Researcher: The target is a type II toxin-antitoxin system HicA family toxin.

Target sequence: MKIPRNIIGSQLATLLEVYGYKVTRQIGSHIRLTTQKNGDHHITIPLHKAIHIGTLNNILKAISDHLEIDKETLVDELFSAR

Starting nanobody sequence: QVQLQESGGGLVQAGESLRLSCAASGGTFSIEEMGWFRQAPGKEREFVASILLRGGYTYAMDFVKGRFTISRDNSKNTLYLQMNSLKPEDTAVYYCAASSSVIDPLEEDIYDYWGQGTQVTVSS

In silico complex, binder last:
């Protein structure tokens, strides 16, 4: 199970829909995603560009901490084919 | 509505230390990420260090690694930058910034809130 190195922000936004993240704002070339699952949480990612791997890793850590899901489980759910 | 106020700047000699503070007030404390930027005379503003408030994850630029430490108060209202072994090239106005989102901390245009800056001057 691996974190993708070249994921585009719109692709990640689609994947995060299963956790209740939806676009609530656009700031230039960036979108803000907000979930209310387990409380309000916001992330801001580039819409049409690849997310830097370090930033993506931090986003995934923040999501896993917010939702109280093991990070490996989150990564598997988001990026493994079914 | 969130207001950020930096303090702790001043004039010091090379090799000395300063601790900068940034007090957050006046709003929601749903802030997810905070950072320090600096701007030297005639130069572009540059990222120094950041912290994710949830989890305490820090990131700092290579030019300050080992010398500067970002941290925050347990109350979550105050951000610090401990600056050790200061050099004349660290002379700049230091700005505190915050976002209510998890962001790429290097992208200054997406921070929601900014302080007014505090001057740090390092003489030889």
């Amino acid at each position: 199970m691996k974190i993708p190195r070249n994921i585009i922000g719109s692709q990640l936004a689609t994947l995060l829909e299963v956790y209740g993240y939806k676009v609530t704002r656009q700031i230039g070339s960036h979108i803000r995603l907000t979930t209310q699952k387990n409380g309000d949480h916001h992330i801001t990612i580039p819409l049409h560009k690849a997310i830097h791997i370090g930033t993506l890793n931090n986003i995934l850590k923040a999501i896993s901490d917010h939702l109280e899901i093991d990070k490996e489980t989150l990564v598997d759910e988001l990026f493994s084919a079914r | 509505q969130v207001q950020l106020q930096e303090s702790g700047g001043g004039l010091v000699q090379a090799g000395e230390s300063l601790r900068l503070s940034c007090a957050a007030s006046g709003g929601t404390f749903s802030i997810e990420e905070m950072g320090w930027f600096r701007q030297a005379p005639g130069k572009e503003r540059e990222f120094v260090a950041s912290i994710l408030l949830r989890g305490g994850y820090t990131y700092a630029m290579d030019f300050v690694k080992g010398r500067f430490t970002i941290s925050r108060d347990n109350s979550k209202n105050t951000l610090y930058l401990q600056m050790n072994s200061l050099k004349p090239e660290d002379t700049a106005v230091y700005y505190c910034a915050a976002s209510s989102s998890v962001i790429d901390p290097l992208e200054e245009d997406i921070y929601d809130y900014w302080g007014q800056g505090t001057q740090v001057t390092v003489s030889s």

Modeller: All the structures and binding changes here are computational predictions, not experimental observations.

Researcher: Numbering each chain sequentially, what does S101G in the nanobody's CDR3 do?

Modeller: It is predicted to destabilize the complex severely. S101 lies against the target's H42 and I43 and hydrogen bonds to T44, all in a strand. With glycine, the model finds no reliable binding pose. Losing the hydroxyl and loosening the backbone could both contribute.

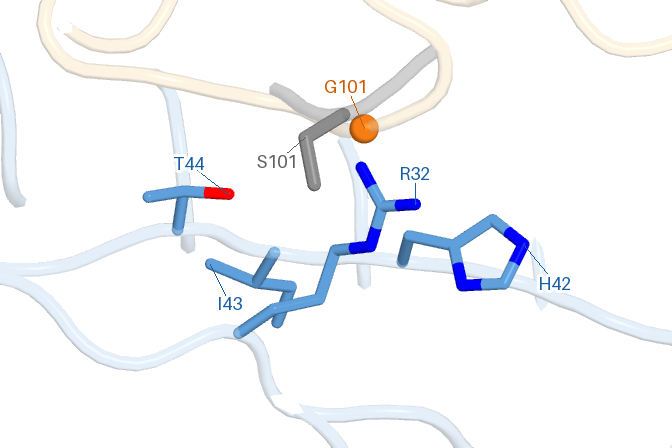
S101G beside target R32, H42, I43 and T44, with the old side chain gray, the new one orange and target residues blue. These views use one predicted model apiece and draw its polar contacts as dashes; the text counts only contacts that most of the models share.

Researcher: And D112T, further along CDR3?

Modeller: This mutant scores far below the starting design. D112 only grazes the target's R25, yet with threonine the binder's placement becomes uncertain. Such light contact hardly explains the loss, though the negative charge may matter near that arginine.

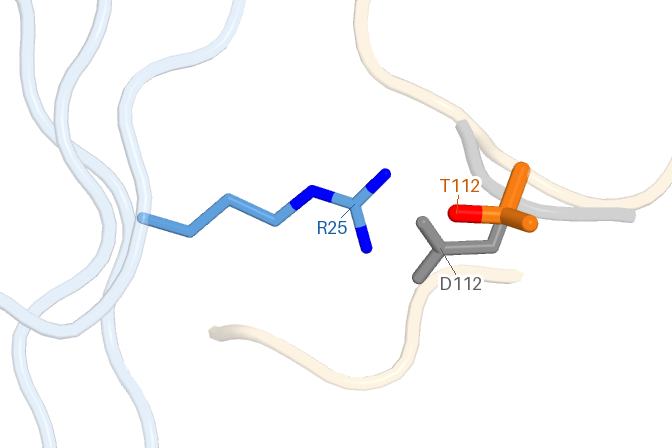
D112T with target R25.

Researcher: What about I110L in the same loop?

Modeller: Computed binding goes up. Isoleucine rests on the target's H30, while leucine keeps that contact and also reaches I27 and T44. The two are equally large, but leucine branches further from the backbone, which seems to fit this patch better. I110L is now the best design so far.

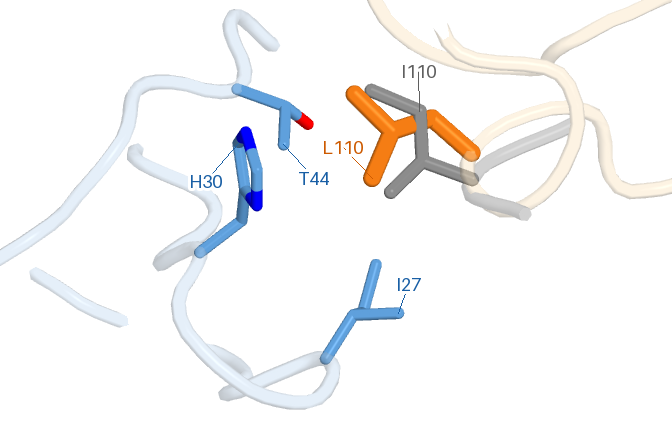
I110L with target I27, H30 and T44.

Researcher: How does S99P in CDR3 compare with that?

Modeller: The predicted effect is strongly negative. S99 merely brushes the target's R32, and proline makes no lasting contact. Elsewhere, binder E32 and E33 gain hydrogen bonds to target H41 and N58, and binder L52 meets K61. However, binder R54 loses its hydrogen bond to H66, and S101 loses those to the backbone of H42 and I43. Proline's rigid ring probably reshapes the loop.

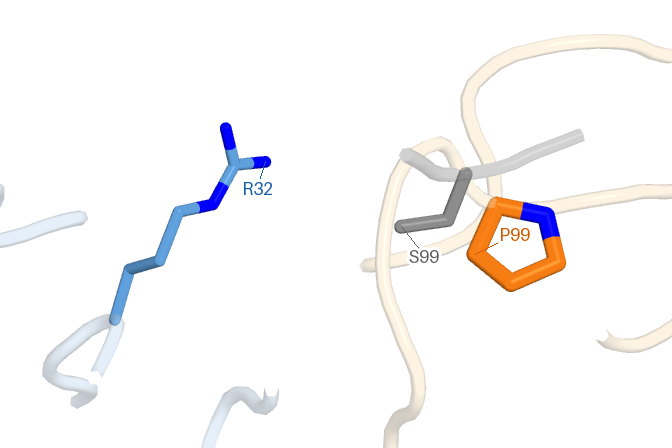
S99P with target R32.

Researcher: What happens with an aromatic residue, S101Y?

Modeller: It scores far below the best design so far. In that design, S101 nestles against target R32, H42 and I43, hydrogen bonding to the backbone of H42, I43 and T44 and to the T44 side chain. The tyrosine mutant has no dependable pose. It still has a hydroxyl, but on a ring that is probably too bulky here.

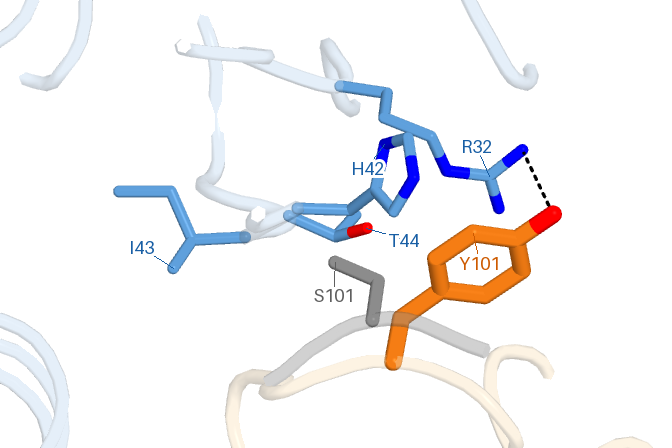
S101Y with target R32, H42, I43 and T44.

Researcher: And the smaller, polar S101N?

Modeller: Computed binding goes down sharply. Asparagine only skims target R32, H42 and T44, without serine's hydrogen bonds. Binder S100 also loses its hydrogen bond to R32, and D112 loses the salt bridge it makes with R25 in the best design so far. New contacts from binder Y59 to target G54 and from binder E107 to target K49 suggest a shifted pose, and they do not compensate.

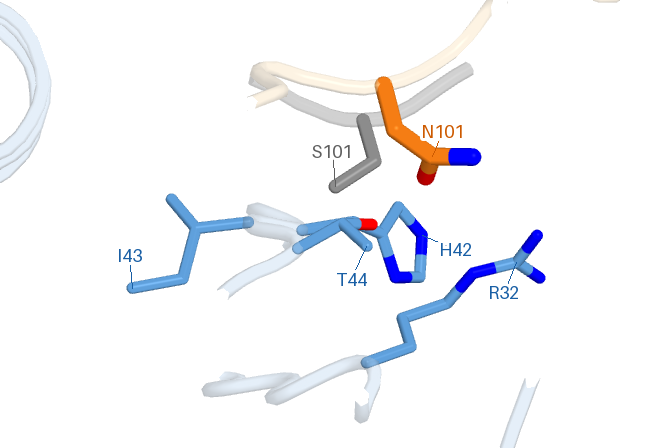
S101N with target R32, H42, I43 and T44.

Researcher: What does I103V do in CDR3?

Modeller: It is predicted to destabilize the complex greatly. Isoleucine and valine both make only glancing contact with target T44 and T55, so the contacts do not explain this. The missing methyl group might help support the loop's own shape.

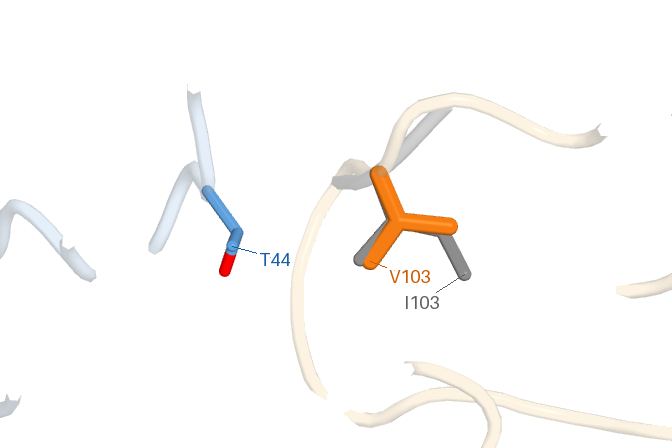
I103V with target T44.

Researcher: How about a positive charge, S101R?

Modeller: The mutant scores far below the best design so far. No trustworthy pose emerges to replace serine's close fit against the target strand. Arginine is probably too long for the space, and it would bring a like charge near the target's R32.

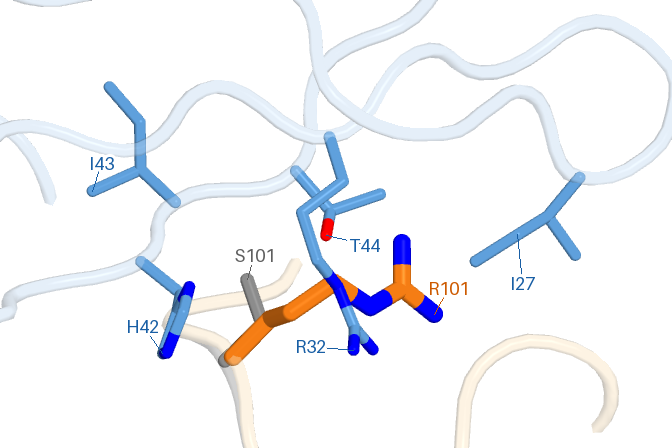
S101R laid onto the earlier design's pose, with target I27, R32, H42, I43 and T44.

Researcher: And the opposite charge, S101D?

Modeller: The predicted effect is strongly negative. Aspartate forms a salt bridge with target R32, touches H42 and hydrogen bonds to T44, but lacks serine's bonds to the target backbone. Although binder R54 gains a hydrogen bond to H41, the binder loses its contacts from S100 to R32, V102 to I43 and D112 to R25. An attractive charge pair apparently cannot make up for disturbing its neighbors.

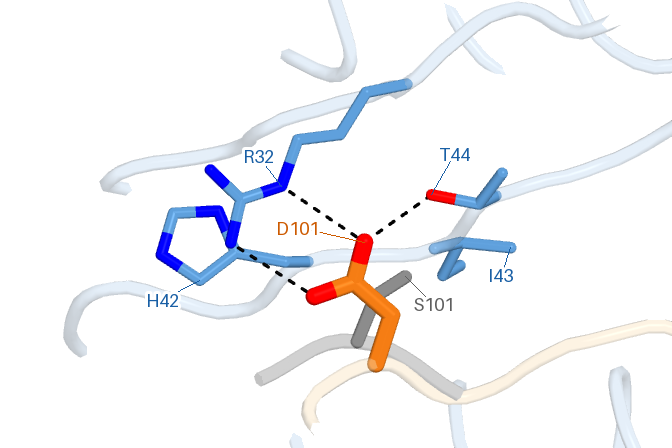
S101D with target R32, H42, I43 and T44.

Researcher: What about S100I, one position earlier?

Modeller: That substitution is predicted to stabilize the complex. Serine's hydrogen bond to target R32 gives way to isoleucine packing against R32 and H42. Arginine's hydrocarbon stem and histidine's ring both offer surfaces for a nonpolar side chain, and covering them may be worth more than the bond. The best design so far now carries I110L and S100I.

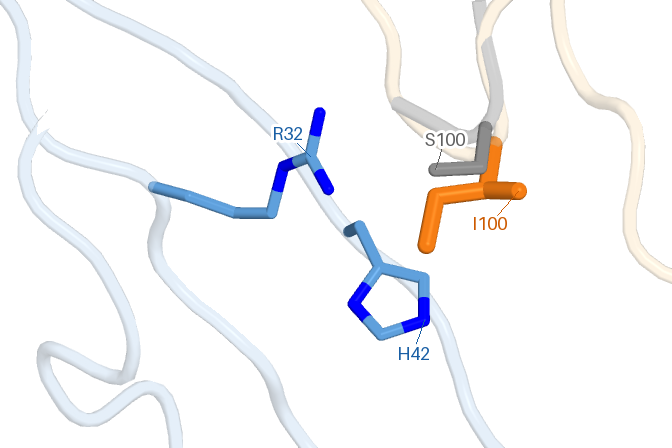
S100I with target R32 and H42.

Researcher: On that background, how does S101E fare?

Modeller: Computed binding goes down steeply. Serine's hydrogen bonds along target H42 to T44 are intact in the parent, whereas the glutamate mutant cannot be placed with confidence. As with aspartate, a charge complementary to R32 is not enough, and the longer side chain probably does not fit.

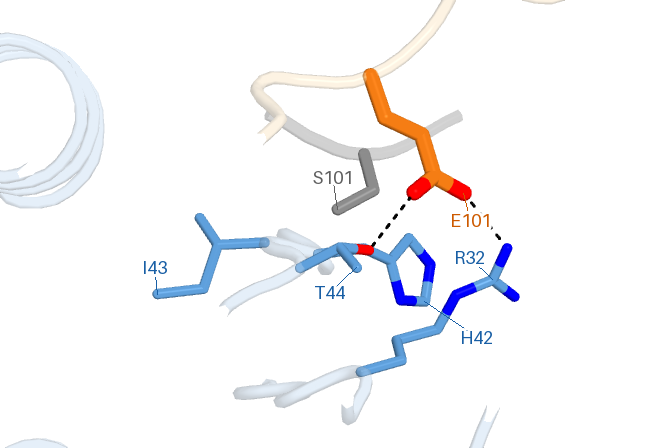
S101E with target R32, H42, I43 and T44.

Researcher: And I100R?

Modeller: It scores below the best design so far. Isoleucine's packing on target R32 and H42 is replaced by a positive charge close to R32. Repulsion and lost packing are the likely costs.

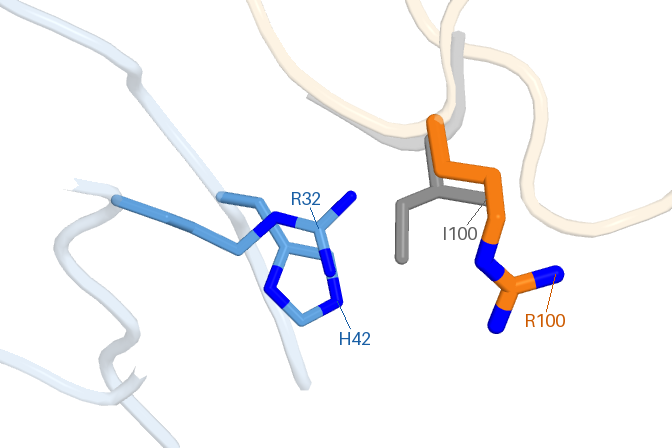
I100R with target R32 and H42.

Researcher: What does S101N do now that I100 is beside it?

Modeller: Again the predicted effect is strongly negative. This time the model settles on no convincing pose in place of serine's network with the target strand. Taken together, the substitutions at 101 suggest that the site needs both serine's small size and its hydroxyl.

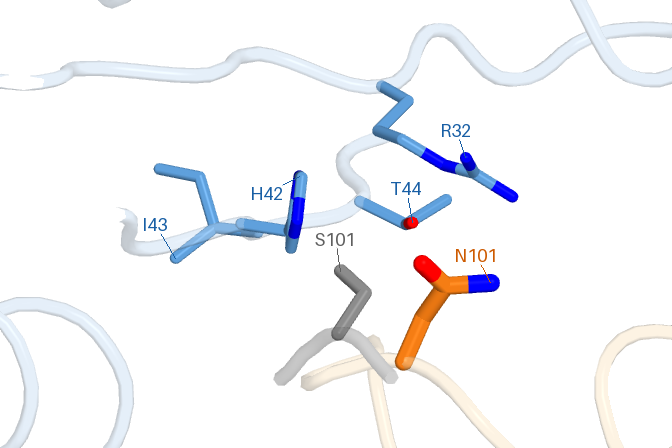
S101N with target R32, H42, I43 and T44.

Researcher: What is the result of L110Q?

Modeller: It is predicted to destabilize the complex substantially. Glutamine still touches target H30 and T44 and adds a hydrogen bond to H30, but it loses leucine's contact with I27. Isoleucine also missed I27, so the patch seems to favor a nonpolar side chain that reaches it. Partly burying a polar amide may cost more than the new bond returns.

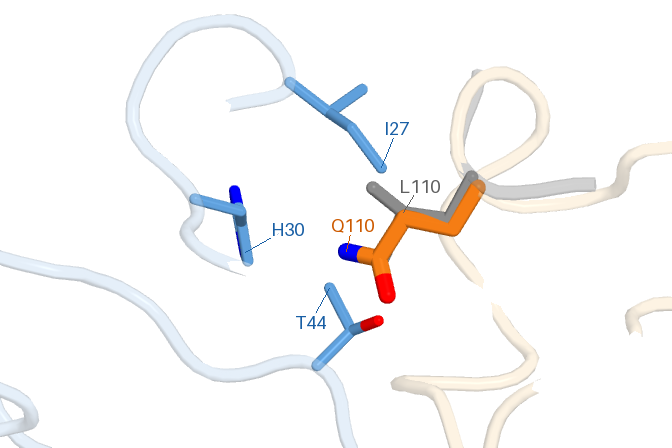
L110Q with target I27, H30 and T44.

Researcher: And D112P?

Modeller: This mutant scores far below the best design so far. D112 here forms salt bridges with target R25 and R32, while proline holds no stable contact. Binder S101 also stops packing against R32, and L110 against I27. Threonine and proline both remove the charge, which points to a need for the carboxylate, though proline may distort the loop as well.

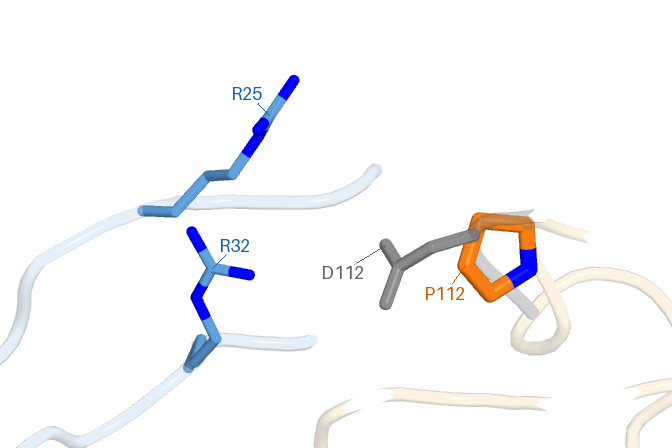
D112P with target R25 and R32.

Researcher: What about L52F, over in CDR2?

Modeller: Computed binding goes up. Leucine touches N58 on a target helix, while phenylalanine spreads across N58, K61 and A62. Binder R54 gains packing on A62, V102 on N58 and I103 on T44, though I100 loses its contact with R32. The broad ring probably covers the helix face more fully. This substitution is kept.

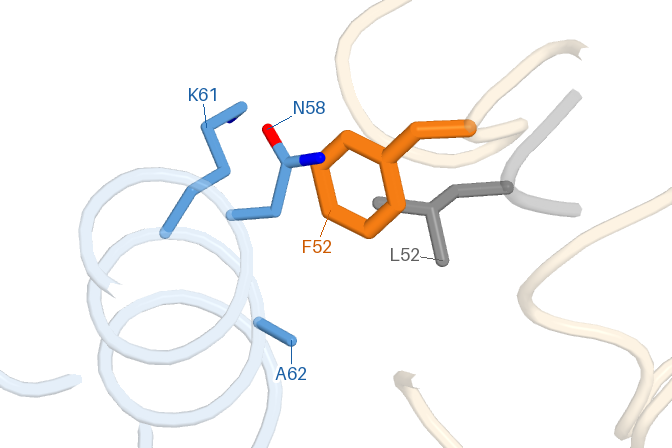
L52F with target N58, K61 and A62.

Researcher: Which design comes out best overall?

Modeller: The one combining L52F, S100I and I110L. It scores far above the starting design, and its interface is predicted with confidence.

Final sequence: QVQLQESGGGLVQAGESLRLSCAASGGTFSIEEMGWFRQAPGKEREFVASIFLRGGYTYAMDFVKGRFTISRDNSKNTLYLQMNSLKPEDTAVYYCAASISVIDPLEEDLYDYWGQGTQVTVSS

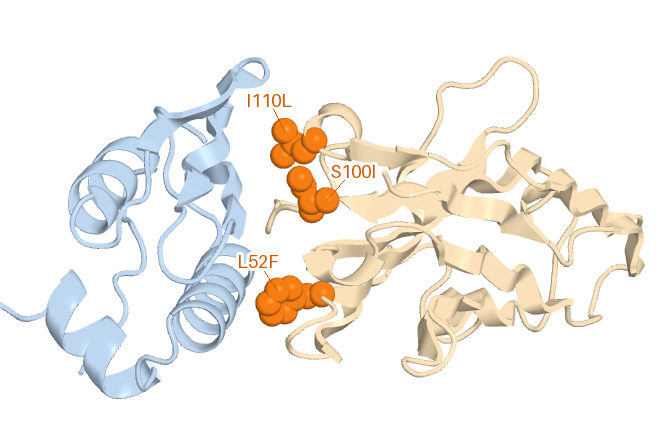
The whole final complex, with the target pale blue, the binder pale orange and the side chains that differ from the start as orange spheres.

Researcher: What does this target want from a binder?

Modeller: The predictions favor a CDR3 that lies closely along the target strand from H42 to T44. Binder S101 supplies a small hydroxyl side chain there. V102, never substituted here, pairs its backbone with target H42 and T44 and packs against I43, N58 and I59.

Around that core, the predictions favor well-shaped nonpolar side chains: isoleucine at binder position 100 against target H42, leucine at 110 against I27, H30 and T44, and phenylalanine at 52 against N58, K61 and A62. They also favor aspartate at 112, facing the target's R25 and R32.

On the binder, they argue against replacing S101, shortening I103, or placing proline at 99 or 112, a positive charge at 100 or a polar amide at 110. In these models, a new hydrogen bond or salt bridge does not pay when it comes at the expense of close packing or the bonds to the target's backbone.